# A minibinder on the surface of a Chromobacterium phosphohydrolase

The surface this binder covers on its target, a phosphohydrolase from Chromobacterium, is formed by two neighboring helices and a loop bearing histidines. The helices offer mostly small or nonpolar side chains, bordered by glutamates, while the loop adds hydrogen-bonding groups. All structures and binding effects described here are predicted by computation, and none is a laboratory result.

Target sequence: MSSTILVNSGILFDPIRPNPADIRIEDIAHALSNVCRFNGHTRQFYSVAQHSVIVSTLVPNHLALAALFHDGSEAYISDVTRPVKPYLEGYACIEQRIQDAIGAAFNIDPALFKHPEIARADLIALATERRDLMPNHPAPWPCLAGLSPLPHAIHAVGPETARAMFIGAYEMLLAERSAA

Starting binder, 76 residues: SRDELVKEIEEKLKGFPKYHKIFEELKKEIDNSLQLVFVFLFEVLKDAEDNGDDDDDEEVIAALIDILKDLAKKNR

The predicted pose of the binder on its target:
């Protein structure tokens, strides 16, 4: 039985047995810019691509490329809401294999995707996104305890702008890595 | 480099004194080049929505994206 999916570039990508040679920056940027954060429940469209760019700006330079791709598997398998994910046997393993393939494709140590500084940056982004993009609710989110959101508001952008920002961040970070 | 990025952005902002002022304030606060560019882009987008100034915003946004593309080419 074929486990491949057709991606925007025309490649037949296998999310179960991912091949790094089949991973393209253009496919990731296209898909992530069309994947909604918060399962689409933000007050306006807000993408994983824009989230990923924000997170990449909140870590030291040597982690920034890994931060940009930390949700990269969502380009291929989308995201499952956090309360549901533990009930899906095998999902985390598939997620990890795709992240490993992304690391291989872009010469990123896949251990960096789970680096504590990236995890912290992700939570700062989450706190900011809640403040700026989610409906108001008085209940605190425990994972955000003790975190301050960014001083500057997030202005959600559409898919075309988010894709350009993701590719732009990638190209800038790739050039900086080569110069170092 | 940060200095090259800042110079290129400032050149593009010569026709847009409001956005040049915003950029100067952010440049003082933000040392990281990637953060500076994207925080500035978000401020331009916010200002556009708040004030309804469509033409200048689109030109500045397009210019910032072009700068990112040009920097990537120069560093290849």
């Amino acid at each position: 039985m074929s486990s491949t999916i057709l991606v925007n570039s025309g490649i037949l990508f296998d999310p179960i047995r991912p091949n790094p040679a089949d991973i393209r920056i253009e496919d990731i940027a296209h898909a992530l810019s069309n994947v909604c954060r918060f399962n689409g429940h933000t007050r306006q469209f807000y993408s994983v691509a824009q989230h990923s760019v924000i997170v990449s700006t909140l870590v030291p330079n040597h982690l920034a490329l890994a931060a940009l791709f930390h949700d990269g598997s969502e380009a291929y398998i989308s995201d499952v809401t956090r309360p549901v994910k533990p009930y899906l046997e095998g999902y985390a393993c598939i997620e990890q294999r795709i992240q490993d393939a992304i690391g291989a494709a872009f010469n990123i140590d896949p251990a960096l995707f789970k680096h504590p500084e990236i995890a912290r940056a992700d939570l700062i982004a989450l706190a900011t996104e809640r403040r700026d993009l989610m409906p108001n609710h008085p209940a605190p989110w425990p994972c955000l305890a003790g975190l301050s959101p960014l001083p500057h508001a997030i202005h959600a952008v559409g898919p075309e702008t988010a894709r350009a920002m993701f590719i732009g961040a990638y190209e800038m970070l790739l050039a900086e890595r080569s110069a170092a | 480099s940060r200095d090259e990025l800042v110079k290129e952005i400032e050149e593009k902002l010569k026709g847009f004194p409001k956005y040049h002022k915003i950029f100067e304030e952010l440049k003082k606060e933000i040392d990281n080049s990637l953060q500076l560019v994207f925080v500035f882009l978000f401020e331009v987008l916010k200002d556009a929505e708040d004030n309804g100034d469509d033409d200048d915003d689109e030109e500045v946004i397009a210019a910032l994206i072009d700068i990112l593309k040009d920097l990537a080419k120069k560093n290849r």

The binder meets the target mainly through its helices 3 and 4. Each mutant is made from, and compared with, the parent sequence, meaning the highest-ranked design up to that point.

## Binder helix 3 across the target's helices

The first mutant combines F38N and K46H, and the modelled interface deteriorates. In the parent, F38 on binder helix 3 lies against the target's V53, M165 and A169, while K46 only grazes the target's H155. The mutant cannot be placed reliably, so its contacts are unknown. A small polar amide is probably a poor substitute for a phenyl ring on this nonpolar patch, though K46H may contribute.

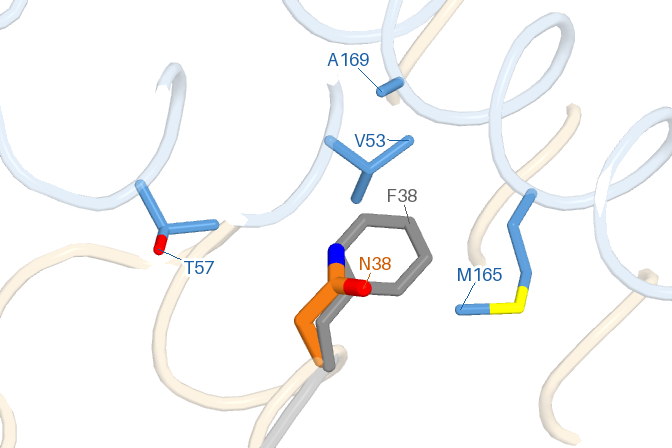
F38N, with the mutant laid onto the parent's pose, shows the old side chain in gray, the new one in orange and the target's V53, T57, M165 and A169 in blue. The close-ups each come from a single predicted structure, whose polar contacts are dashed; the text goes by what most predictions agree on, which may be fewer bonds.

With L41F and E43G, both in helix 3, the modelled interface also deteriorates. The parent's L41 rests on the target's M165, and its E43 just reaches the target's H152. Again no dependable pose emerges. Phenylalanine may not fit the space that leucine fills, and glycine tends to weaken a helix, but the two effects cannot be separated.

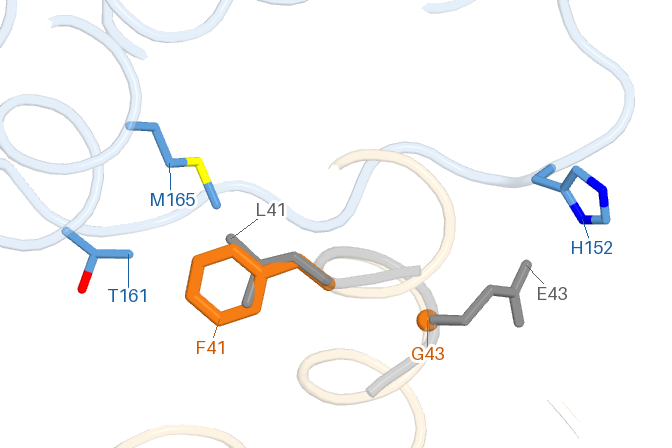
L41F and E43G are shown with the target's H152, T161 and M165.

Next come V37F and K46G, and the modelled interface improves greatly. V37 in helix 3 has no consistent contact with the target, whereas F37 reaches the target's M172. G46 gives up the lysine's faint touch on H155. The pose shifts, bringing binder L5 onto M172 and F38 onto the target's T57, while binder L34 leaves M172, V39 leaves the target's H152 and F42 leaves its M165.

Aromatic rings pair well with methionine's flexible, sulfur-containing side chain, so F37 is a plausible source of the gain, although it is not tested alone. Both mutations enter the parent sequence.

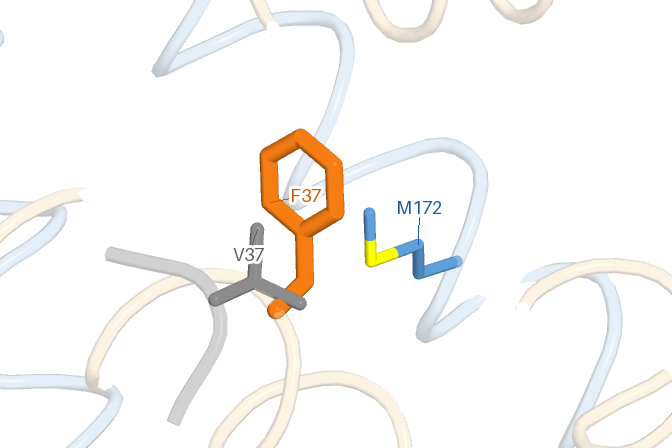
V37F is shown with the target's M172.

Introducing L5W and F38W makes the modelled interface deteriorate sharply. In the parent, L5 on helix 1 touches the target's M172, and F38 sits among the target's V53, T57, M165, A169 and M172. The mutant has no trustworthy placement. Either tryptophan could be too bulky; taken with F38N, the result suggests that position 38 depends on both size and nonpolar character.

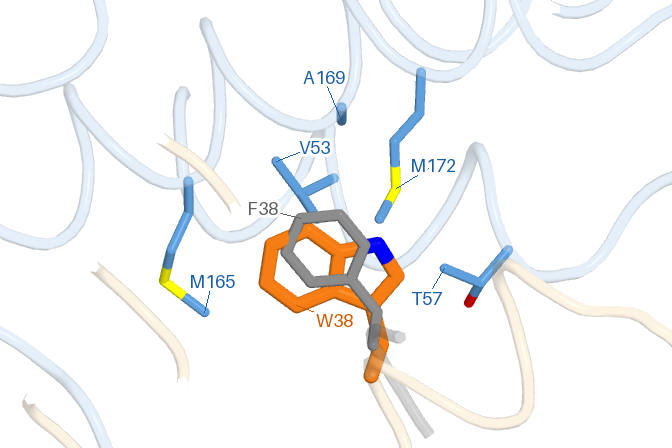
F38W is shown with the target's V53, T57, M165, A169 and M172.

## The target's histidine loop and binder helix 4

E43N with L45H, both in helix 3, brings a large deterioration of the modelled interface. N43 still hydrogen-bonds to the target's H152, as the glutamate does, and H45 lies against the target's H155, as the leucine does. The contacts therefore do not explain the loss. Removing a negative charge or placing a polar ring at a nonpolar site might be responsible.

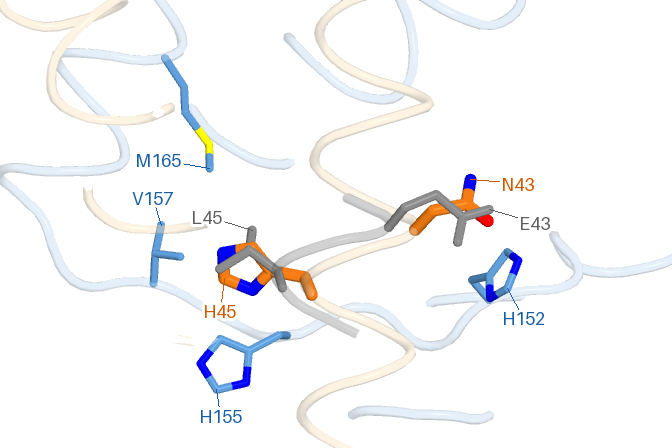
L45H and E43N are shown with the target's H152, H155, V157 and M165.

The modelled interface deteriorates when E49L is paired with L71Y. E49 in helix 3 both leans on and hydrogen-bonds to the target's H155; leucine cannot make that bond and only brushes the loop. On helix 4, Y71 keeps the leucine's contact with the target's M172 and also reaches E171, but binder L5 and F38 lose touch with M172. The new contacts, including one between binder L45 and the target's V157, apparently do not repay these losses.

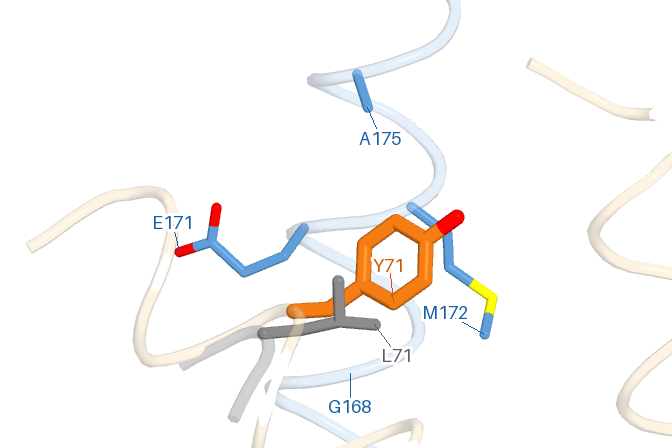
L71Y is shown with the target's G168, E171, M172 and A175.

E49L appears again, now with I65T, and the modelled interface deteriorates severely. The hydrogen bond to the target's H155 is gone, and L49 keeps no regular contact. I65 on helix 4 touches the target's T161, which the shorter, more polar threonine fails to do. Binder L68 also leaves the target's G168. Loosening both the loop side and helix 4 may account for the size of the drop.

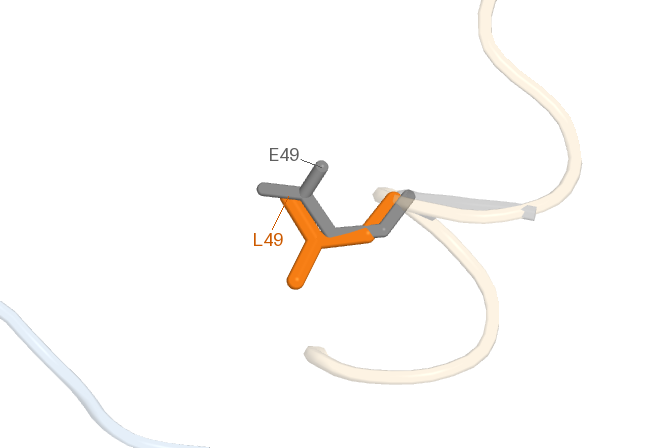
E49L is shown with the old binder laid onto the new pose and no target residue near enough to be drawn.

For L41T and K69P, the modelled interface deteriorates. T41 still touches the target's M165, though with less nonpolar surface to offer than leucine. K69 in helix 4 forms a salt bridge with the target's E160, whereas P69 merely skims the target's G168 and E171, and the pose shifts. Proline lacks the backbone NH that a helix needs, so distortion of helix 4 is a reasonable suspect.

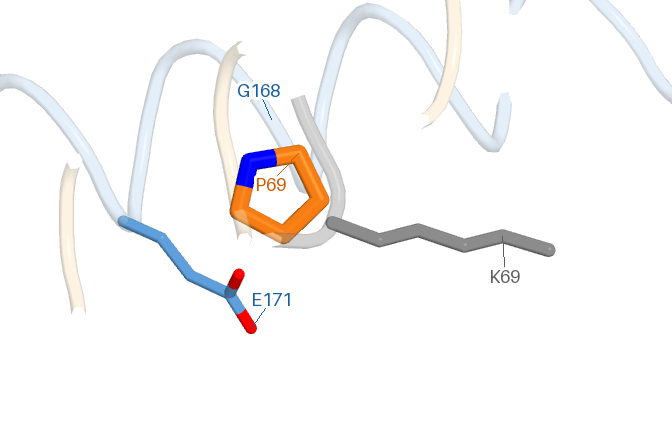
K69P is shown near the target's G168 and E171, with the old binder laid onto the new pose.

The helix 3 mutations F42L and E49Y cause the modelled interface to deteriorate substantially. F42 lies against the target's I54, and leucine drops that contact without making another. Y49 rests on the target's H155 but lacks the glutamate's hydrogen bond, and binder L45 comes away from the same histidine. As with E49L, a hydrogen bond is lost that nonpolar contact seems unable to replace.

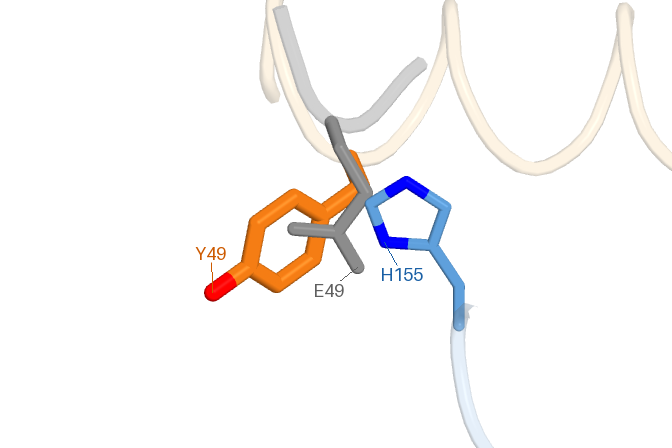
E49Y is shown with the target's H155.

With F42N and A72K, the modelled interface improves. N42 trades the ring's contact with the target's I54 for hydrogen bonds to the backbone of the target's A153 and H155. An amide can pair with exposed loop backbone, which neither phenylalanine nor leucine side chains can do. On helix 4, A72 touches the target's I167, while the long, positive K72 lies along the target's E171 and forms a salt bridge with its E26.

Binder L34 regains the target's M172 and L45 reaches V157, although the bridge from binder K69 to E160 is lost. Either mutation, or both, could supply the gain, and both join the parent sequence.

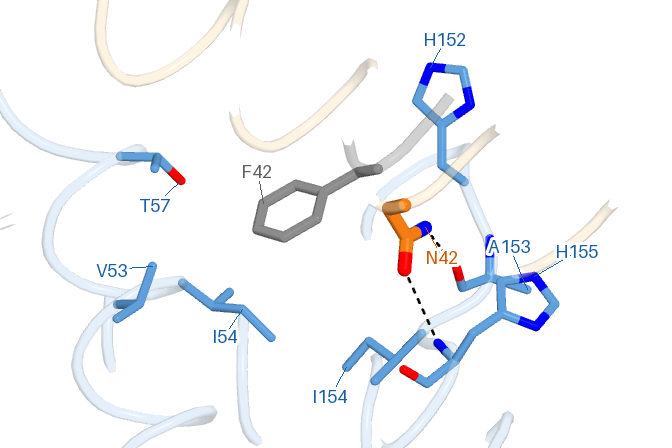
F42N is shown with the target's V53, I54 and T57 and its loop from H152 to H155.

## Around the target's M165 and M172

F37Y and L41Q together make the modelled interface deteriorate steeply. Y37 stays on the target's M172 and Q41 on its M165, but nearby binder L5 loses M172, L68 loses M165 and L71 loses the target's G168. Both mutations put polar groups beside methionines, where shedding water without finding a hydrogen-bond partner is likely to be costly.

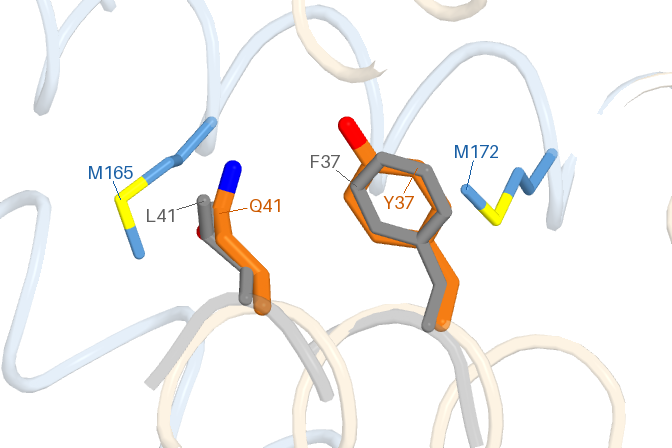
F37Y and L41Q are shown with the target's M165 and M172.

The modelled interface deteriorates heavily with F37I and L68I. Unlike phenylalanine, I37 scarcely reaches the target's M172, echoing the original valine. L68 on helix 4 sits against the target's M165 and G168, while I68 only skims A164 and G168. Isoleucine branches close to the backbone, so it may lack the reach or shape these sites need, even though it is nonpolar.

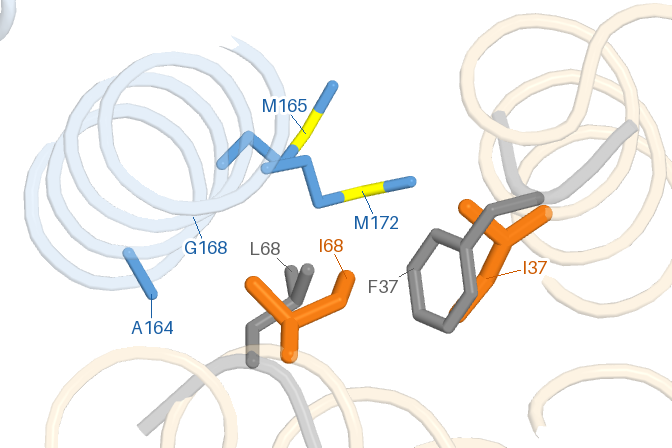
L68I and F37I are shown with the target's A164, M165, G168 and M172.

When L68I is combined with V39Y instead, the modelled interface deteriorates, though less. Here I68 keeps the target's M165 and G168 and adds A164. In helix 3, Y39 reaches the target's H152, where valine has no lasting contact, while binder F38 loses the target's T57. These mostly added contacts do not readily explain the decline. The milder outcome is consistent with F37I contributing to the previous loss.

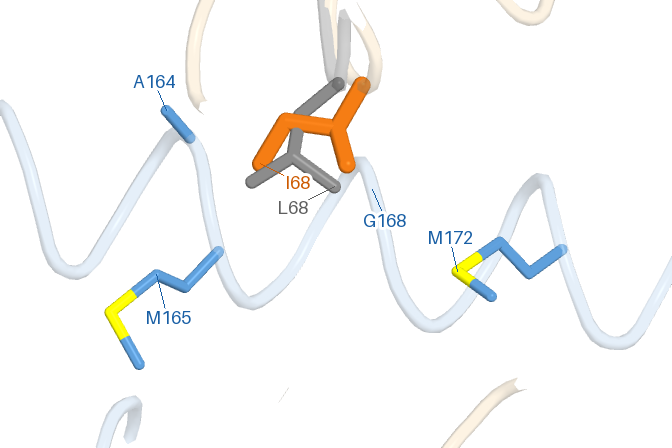
L68I is shown with the target's A164, M165, G168 and M172.

## The rim of the interface

R2Y and Q35A leave the modelled interface essentially unchanged. Position 2 in helix 1 has no persistent target contact as arginine or tyrosine, and position 35 in helix 3 only grazes the target's T57 as glutamine or alanine. Both side chains seem peripheral, and the parent sequence is retained.

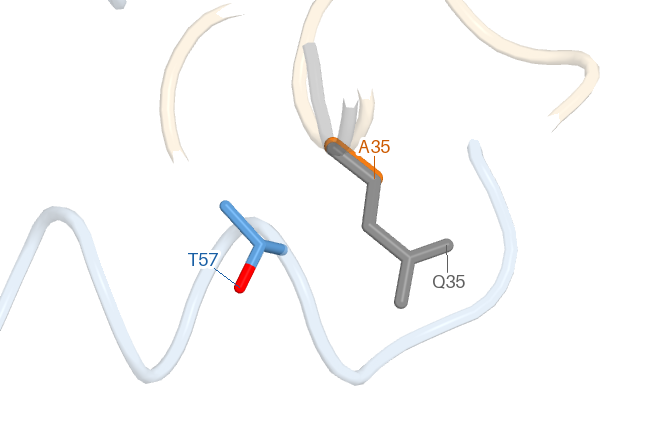
Q35A is shown with the target's T57.

With L71F and N75S, the modelled interface deteriorates. F71 keeps the target's E171 and M172 but loses the leucine's contact with G168. N75, in the tail after helix 4, hydrogen-bonds to both the side chain and the backbone of the target's E171; the shorter serine keeps only the side-chain bond. Either loss could matter, and L71Y likewise gives no sign that a ring helps at position 71.

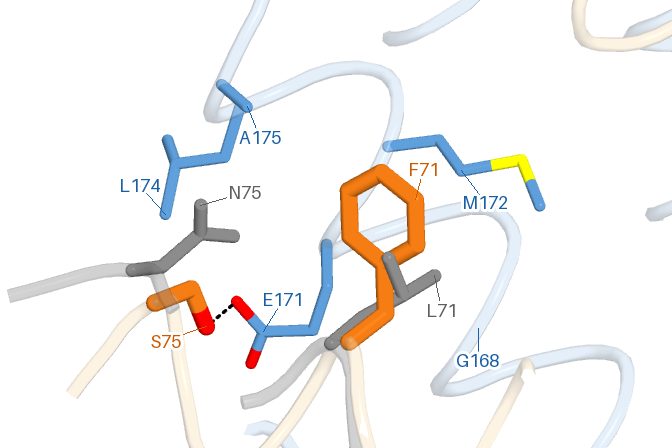
L71F and N75S are shown with the target's G168, E171, M172, L174 and A175.

## The interface as a whole

The best design overall carries V37F, F42N, K46G and A72K. Its modelled interface is confidently predicted and greatly improved over the starting one.

Final binder: SRDELVKEIEEKLKGFPKYHKIFEELKKEIDNSLQLFFVFLNEVLGDAEDNGDDDDDEEVIAALIDILKDLKKKNR

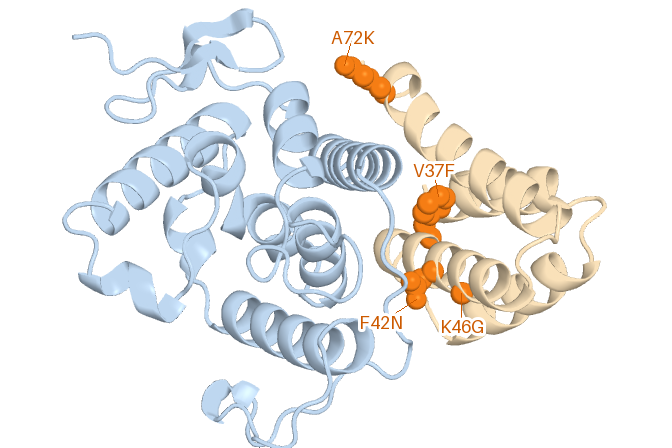
The final complex shows the target in pale blue, the binder in pale orange and the side chains that differ from the start as orange spheres.

Because mutations come in pairs, preferences at single positions remain inferences. The predictions favor a closely fitted nonpolar center: binder F38 over the target's V53, T57, M165 and A169, F37 and L5 on its M172, and leucines at binder positions 34, 41, 68 and 71 along the same helices.

Around that center, they favor polar groups with specific partners. At the target's loop, binder N42 bonds to the backbone, E43 to H152 and E49 to H155, with L45 covering H155 and V157. On the opposite side, binder K72 pairs with the target's E26 and N75 with its E171. Binder positions 2 and 35 appear tolerant.

The predictions argue against polar side chains at binder positions 37, 38, 41 and 45, larger rings at 5, 38, 41 and 71, isoleucine at 37 or 68, proline within helix 4, and any replacement of E49 that gives up its hydrogen bond to the target's H155.